The starting design is a nanobody modelled against a ferredoxin from Paenibacillaceae, whose sequence here may be just one domain of the protein. All structures are computed, and every verdict on binding is a prediction from a modelled interface, not a measurement.

Target: MHNGNRTEWFWKTIQRANSDREKLKDVLWNFELDELISFQEEFVDFSIELQDQPYTDYMEESEDGIEDIANWVVSKGKAFYDEILRNPQSLPRSVNLLSHEILYGVADEVCFEKYRKSTEVY

Starting nanobody: QVQLQESGGGLVQAGGSLRLSCAASGSISSFSILGWYRQAPGKEREFVAAIAGRKITFYADSVKGRFTISRDNAKNTVYLQMNSLKPEDTAVYYCAVSESGDFDFDYWGQGTQVTVSS

The predicted pose of the binder on its target:
């Protein structure tokens, strides 16, 4: 699923955002359309890995809540993502108060503002 | 074939709130974009808000912070919560669907009138 060069690039991009949607928007503003799509593809791919067992066993949320938690974990960066893979019991039960740190969808916001398109990856 | 029916429009005083609903008949895929447009008399139809997937949202600058779009996939329904309404928000509001997942909308509702009095 993940290409090593794309994966490294993806996590470096996440790191530059420091869990801040506006910082990510600034970083992504210089991306071409194909790079925005690739970024969103990597984001969704990493998030989907957490939206299944055993990780969902530690989440007591609706389908939407599960997605929010997964997206939040990706948004926190590679080190935290890898920690969750090793220790899923560390997953929060909810991220409602942390929703502002969720970086999911920022690529589509940039894509809309620059190109009047979506990434078509959700 | 998707048919769209808006509801929830009406007359409201400035500063008030309304919630618009748009019920869709037929299947709407997870790749579809659902949106709201509005048209005031003598003006062109303009974009208001859209939602892609479950939570990717887009807003016109004029409504950011005041309007919230959401979606209930089980009911094939999209909602537009409109708060802090202004007379400038007066328009016919149209629901729209793009099945291709871009901003070229394929299906349109008949519209619901929203009137904001000062």
């Amino acid at each position: 699923m993940h290409n090593g060069n794309r994966t490294e690039w993806f996590w470096k991009t996440i790191q530059r955002a420091n869990s801040d949607r506006e910082k990510l928007k600034d970083v992504l503003w210089n991306f071409e359309l194909d790079e925005l799509i690739s970024f969103q593809e990597e984001f969704v791919d990493f998030s989907i890995e957490l939206q299944d067992q055993p990780y969902t066993d530690y989440m007591e949320e609706s389908e939407d809540g599960i997605e929010d938690i997964a997206n939040w974990v990706v948004s926190k960066g590679k080190a935290f993502y890898d920690e969750i893979l090793r220790n899923p019991q560390s997953l929060p039960r909810s991220v409602n108060l942390l929703s502002h740190e969720i970086l999911y969808g920022v690529a589509d916001e940039v894509c809309f503002e620059k190109y009047r398109k979506s990434t078509e990856v959700y | 074939q998707v048919q769209l029916q808006e509801s929830g429009g009406g007359l409201v005083q400035a500063g008030g709130s309304l919630r618009l609903s748009c019920a869709a008949s037929g299947s709407i895929s997870s790749f579809s974009i659902l949106g709201w447009y509005r048209q005031a008399p003598g003006k062109e139809r303009e974009f208001v808000a859209a939602i892609a997937g479950r939570k990717i949202t887009f807003y016109a600058d004029s409504v950011k912070g005041r309007f919230t779009i959401s979606r209930d996939n089980a009911k094939n329904t999209v909602y537009l919560q409109m708060n802090s309404l202004k007379p400038e928000d007066t328009a016919v509001y149209y629901c729209a669907v793009s099945e291709s997942g871009d901003f070229d909308f394929d299906y349109w509702g008949q519209g619901t009138q929203v009137t904001v009095s000062s």

Residues are numbered sequentially along each chain, not by an antibody scheme. The binder's CDR2 makes most of the contacts. Its Arg54 forms salt bridges with target Glu63 and Asp64, and its Lys55 with Asp68. Ile56 lies against target Tyr104, Gly105, Asp108 and Tyr122, with binder Ala52 also meeting Tyr122. Phe58 rests on the target's helical Asp108 and Phe112.

Target Phe112 also touches the binder's framework Phe47 and CDR3 Phe103, which extends to target Lys117. Elsewhere in CDR3, the Gly101 backbone hydrogen-bonds to target Ser118, and Asp102 sits near target Glu120. This design is the first lead, and each variant is built on, and compared with, the current lead.

Computed for Lys55Pro + Phe58Met: much weaker binding to the target. No reliable pose emerges, so the new contacts are unknown. Proline cannot reproduce the lysine's salt bridge to target Asp68, and methionine lacks the ring that lay on Phe112. Either could be responsible.

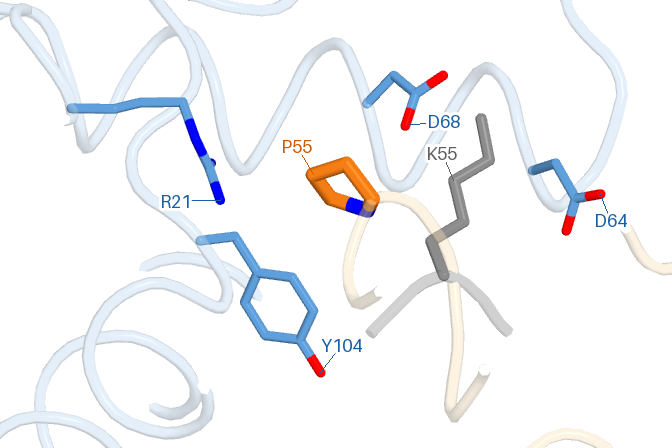
Lys55Pro near target Asp64 and Asp68, with the old side chain gray, the new one orange and target residues blue. In every panel, a dashed line is a polar contact in that particular model; the text goes by what most predictions agree on, which may be fewer bonds.

With Lys55Arg + Asp102Gly in place, the binder is predicted to outperform the current lead. Arginine keeps the salt bridge to target Asp68, while glycine removes a negative charge beside Glu120. Binder Ser32 now meets target Tyr122, and Phe58 reaches Ser118. Relief of repulsion is a plausible cause, though the two mutations cannot be separated. Both are carried forward.

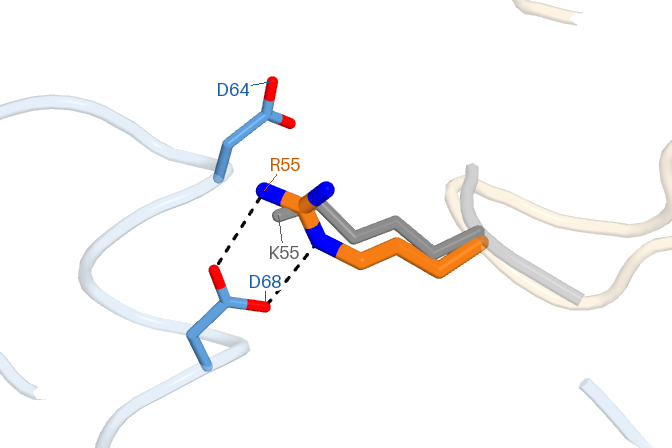
Lys55Arg with target Asp64 and Asp68.

Predicted binding after Ser32Ile + Arg54Val deteriorates sharply. In CDR1, isoleucine touches target Tyr122 as serine did. The clearer change is at 54, where arginine paired with target Glu63, Asp64 and Glu67, and valine merely rests against Asp64. Leaving those acids without their partner probably costs the most. The binder's framework Lys64 also comes near the like-charged target Lys25.

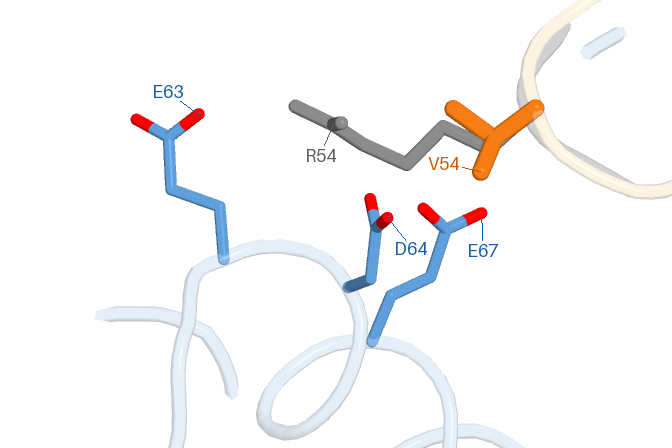
Arg54Val with target Glu63, Asp64 and Glu67.

Computed for Ile56Asn: far weaker binding, and no dependable pose. Isoleucine was tucked against target Tyr104, Gly105, Asp108 and Tyr122. Asparagine is similar in size but polar, and burying an amide is expensive unless hydrogen-bond partners await it. The site seems to need a nonpolar surface between its tyrosines.

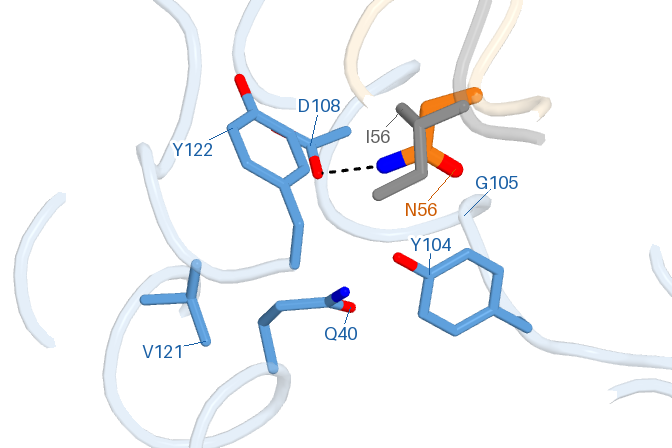
Ile56Asn with target Tyr104, Gly105, Asp108 and Tyr122.

With Phe58Met + Tyr59Ile in place, the binder is predicted to fall well short of the current lead. Methionine holds on to target Phe112 but loses Asp108 and Ser118, while CDR2 position 59 only grazes Phe112 with either side chain. Binder Phe103 also leaves target Lys117, and a new salt bridge from Arg54 to target Asp68 evidently does not compensate.

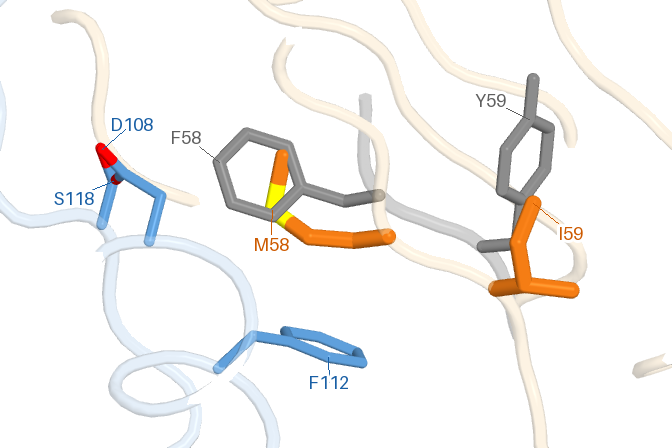
Phe58Met + Tyr59Ile with target Asp108, Phe112 and Ser118.

Binding after Arg54Tyr + Gly102Arg is expected to deteriorate greatly, and the complex cannot be placed with confidence. Tyrosine has no positive charge to offer target Glu63, Asp64 and Glu67. Arginine at 102 might seem a natural partner for target Glu120, but with both mutations present its own effect is unknown.

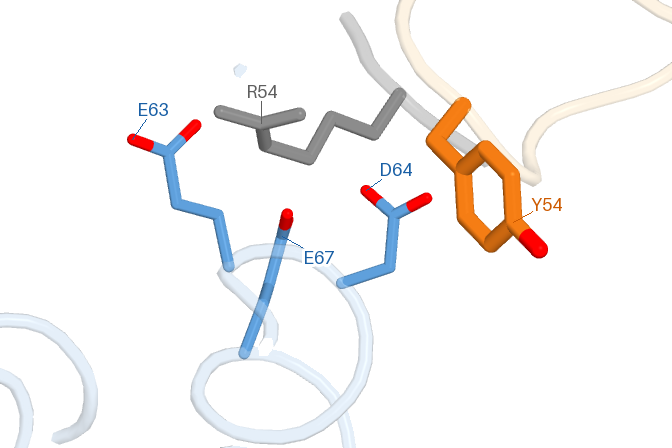
Arg54Tyr with target Glu63, Asp64 and Glu67.

Computed for Phe58Arg + Gly101Ala: much weaker binding, without a trustworthy pose. Arginine could in principle pair with target Asp108, but it replaces a hydrophobic ring that also covered Phe112 and Ser118. Gly101 only brushed target Glu120, although adding a methyl group could restrict the CDR3 backbone. The blame cannot be divided.

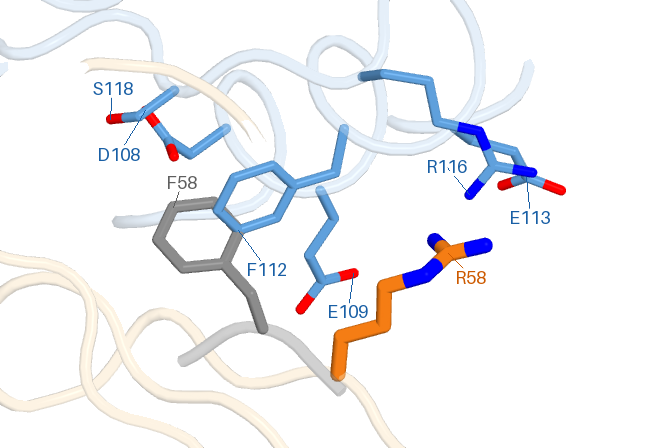
Phe58Arg with target Asp108, Phe112 and Ser118.

With Phe58Thr in place, the binder is predicted to underperform the current lead by a wide margin, and its pose is uncertain. Here position 58 changes alone. A short, partly polar threonine probably cannot span target Asp108, Phe112 and Ser118 as the phenyl ring does.

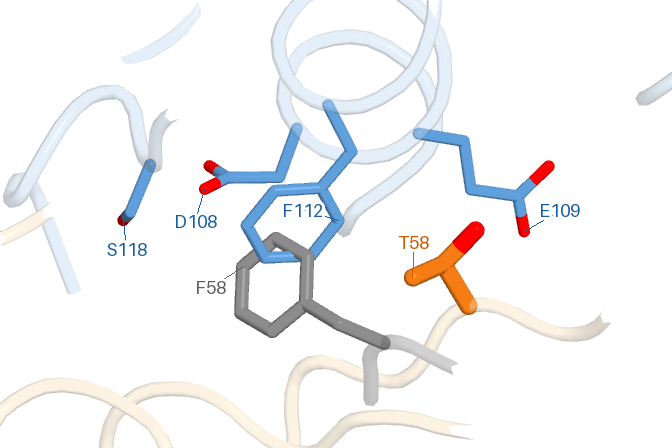
Phe58Thr with target Asp108, Phe112 and Ser118.

Modelled binding after Arg55His deteriorates. Arginine lay against target Asp68 and formed a salt bridge with it, whereas histidine hardly reaches it. Binder Ser32 also loses target Tyr122. Histidine is shorter and mostly uncharged at neutral pH, which suggests that this acidic helix favors a long, positive side chain.

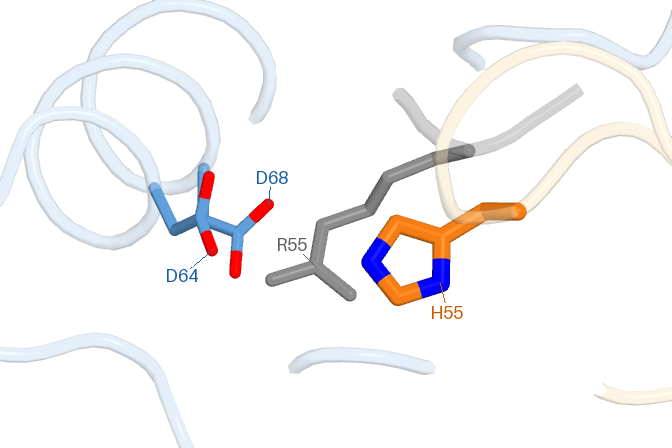
Arg55His with target Asp64 and Asp68.

Computed for Ala52Val + Tyr59Pro: far weaker binding, with no credible pose. Alanine sat against target Tyr122, where a branched valine may not fit. Tyr59 had little contact with the target, but proline removes a backbone hydrogen-bond donor and could distort the strand carrying Phe58. Both explanations remain conjecture.

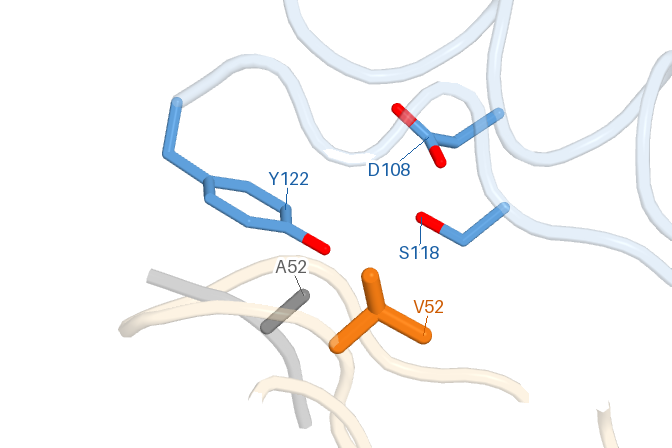
Ala52Val with target Asp108, Ser118 and Tyr122.

With Phe58Met alone in place, the binder is predicted to underperform the current lead. Methionine again keeps target Phe112 and gives up Asp108 and Ser118, so a flexible hydrophobic chain appears to be only a partial substitute for the ring. The loss is smaller than with Phe58Met + Tyr59Ile, implying that Tyr59Ile adds harm its contacts do not explain.

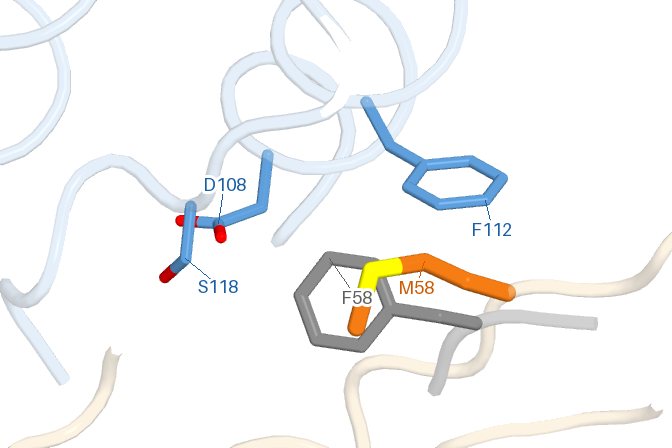
Phe58Met with target Asp108, Phe112 and Ser118.

Predicted binding after Tyr59Arg + Phe103Leu deteriorates. Arginine, like tyrosine, only skims target Phe112. Leucine retains Phe112 and Lys117 but not Ser118. Elsewhere, binder Ser32 loses target Tyr122, and binder Lys64 approaches target Lys25. These scattered changes do not single out either mutation.

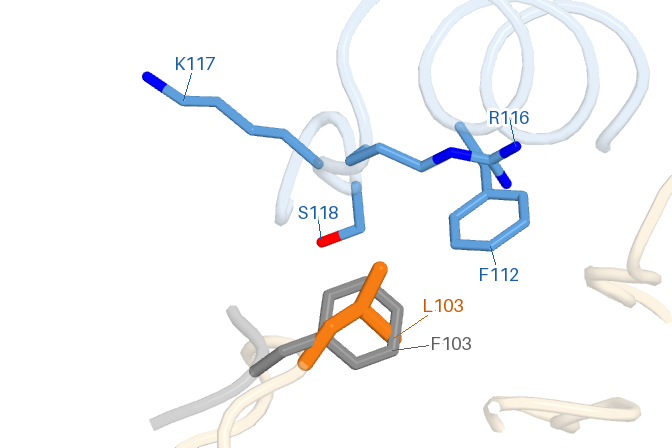
Phe103Leu with target Phe112, Lys117 and Ser118.

Computed for Gly53Pro + Gly102Ser: tighter binding to the target. Proline packs against target Tyr122, which glycine scarcely touched, while serine makes only a glancing contact with Glu120. Binder Arg54 trades its salt bridge to target Asp64 for a hydrogen bond to Gln51 and contact with Tyr104. Binder Arg55 gains a hydrogen bond to the Asp64 backbone, although Ser32 leaves Tyr122.

Proline may help by both covering the tyrosine and stiffening CDR2, but it is not tested alone. Both mutations join the current lead.

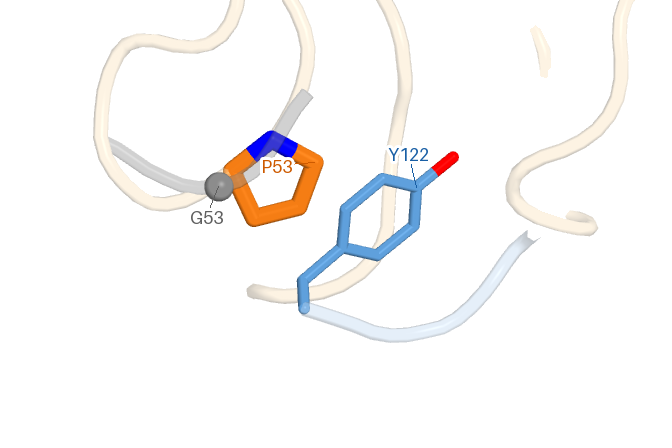
Gly53Pro with target Tyr122.

With Pro53Met + Arg54Ile in place, the binder is predicted to trail the current lead by a large margin. Methionine still meets target Tyr122, but isoleucine touches only Asp64. Gone are the arginine's salt bridge to Glu67, its contact with Tyr104, and its hydrogen bonds to Gln51 and the Tyr122 backbone. Binder Arg55 loses its hold on Asp64 too, suggesting that the loop's contacts depend on one another.

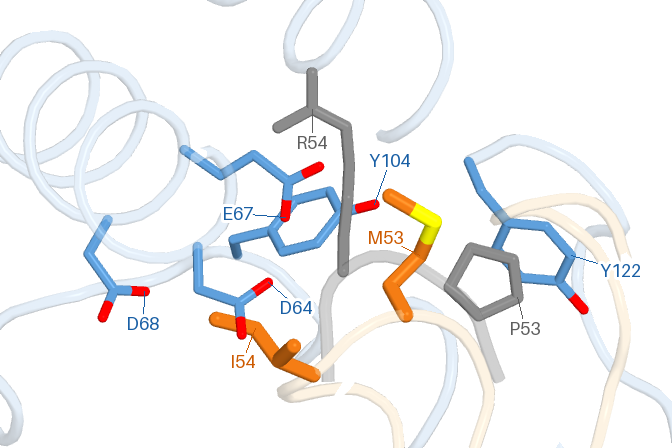
Pro53Met + Arg54Ile, with the old binder laid onto the new pose, near target Asp64, Glu67, Tyr104 and Tyr122.

Binding after Phe58Ala is predicted to deteriorate steeply. Alanine still touches target Phe112 but cannot reach Asp108 or Ser118, probably leaving a gap. Binder Arg54 loses its hydrogen bond to target Gln51, and framework Asp61 comes near the like-charged target Glu113. New contacts from Arg54 to target Tyr122 and from Phe103 to target Ser118 do not make up the difference.

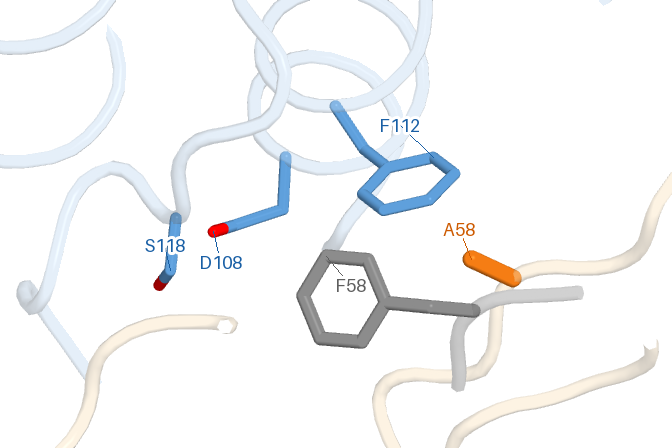
Phe58Ala with target Asp108, Phe112 and Ser118.

Computed for Ala52Ser + Ile56Met: much weaker binding. Serine still meets target Tyr122, methionine keeps the isoleucine's partners, and binder Ile33 even gains contact with Tyr122. The contacts therefore do not explain the loss. A hydroxyl may be poorly accommodated at 52, or flexible methionine may fill its site less snugly than branched isoleucine.

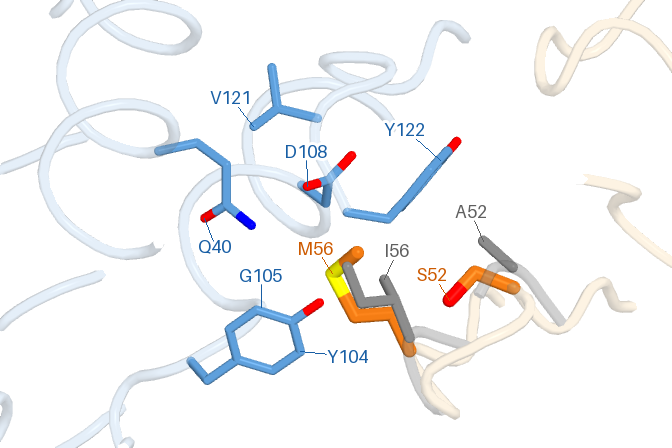
Ala52Ser + Ile56Met with target Tyr104, Gly105, Asp108 and Tyr122.

With Phe103Leu in place, the binder is predicted to outperform the current lead. In that lead, phenylalanine packs only against target Phe112. Leucine reaches Lys117 and Ser118 as well, and binder Ser102 settles against target Glu120. The smaller side chain may let CDR3 sit closer, and it is carried forward. Its earlier failure alongside Tyr59Arg could reflect that partner mutation or the different residues then at 53 and 102.

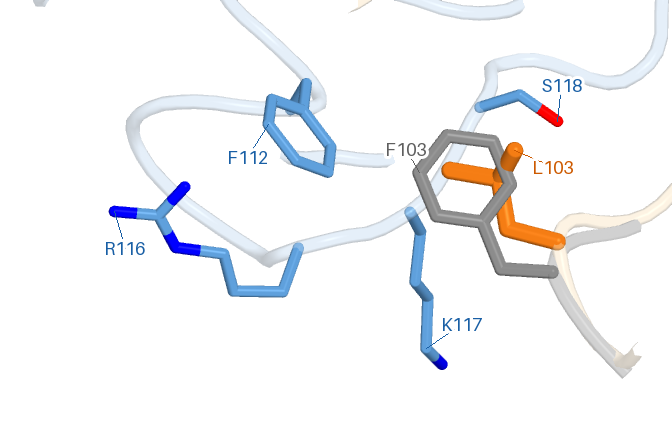
Phe103Leu with target Phe112, Lys117 and Ser118.

Modelled binding after Arg54Trp deteriorates severely, and no convincing pose is found. Tryptophan could conceivably lie against target Tyr104, but it is bulky and cannot replace the salt bridge to Glu67, and the hydrogen bond to Gln51 is at risk too. This isolated mutation supports what the earlier pairs suggested about the importance of Arg54.

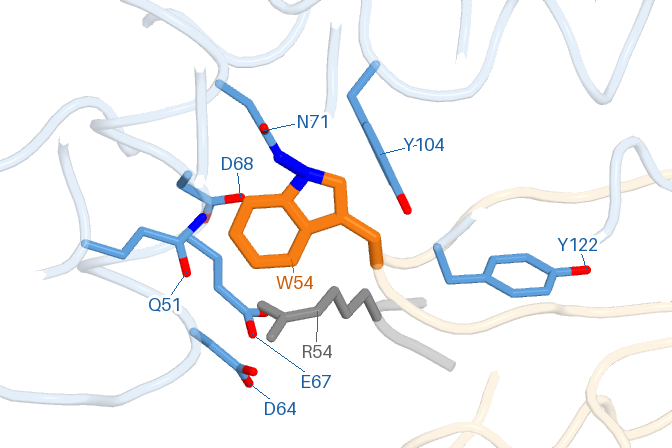
Arg54Trp with target Gln51, Glu67 and Tyr104.

The best design overall carries Gly53Pro + Lys55Arg + Asp102Ser + Phe103Leu relative to the start. It is predicted to bind far better, with a confidently modelled interface.

Final nanobody: QVQLQESGGGLVQAGGSLRLSCAASGSISSFSILGWYRQAPGKEREFVAAIAPRRITFYADSVKGRFTISRDNAKNTVYLQMNSLKPEDTAVYYCAVSESGSLDFDYWGQGTQVTVSS

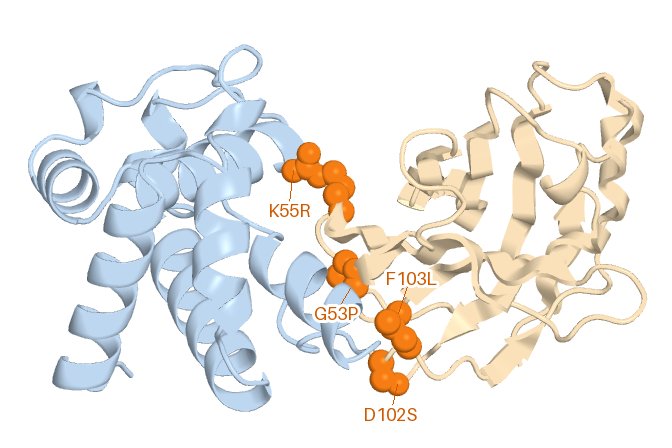
The final complex, with the target pale blue, the binder pale orange and side chains that differ from the start as orange spheres.

The predictions favor long, positive side chains facing the target's acidic helix. Binder Arg54 pairs with Glu67 and hydrogen-bonds to Gln51, while Arg55 engages Asp64, Glu67 and Asp68. Beside them, the target's aromatic residues call for closely fitted nonpolar partners: Ala52 and Pro53 on Tyr122, Ile56 against Tyr104 and Tyr122, and the Phe58 ring across Asp108, Phe112 and Ser118, with Phe47 also on Phe112. In CDR3, the favored arrangement is a small, uncharged residue at 102 near target Glu120 and, in the final setting, leucine at 103.

The predictions argue against hydrophobic or aromatic replacements at 54, histidine at 55, a polar residue at 56 and giving up the ring at 58. Changes at 52 and 59 also call for caution, since every variant containing one fares worse in the models, although none tests them alone.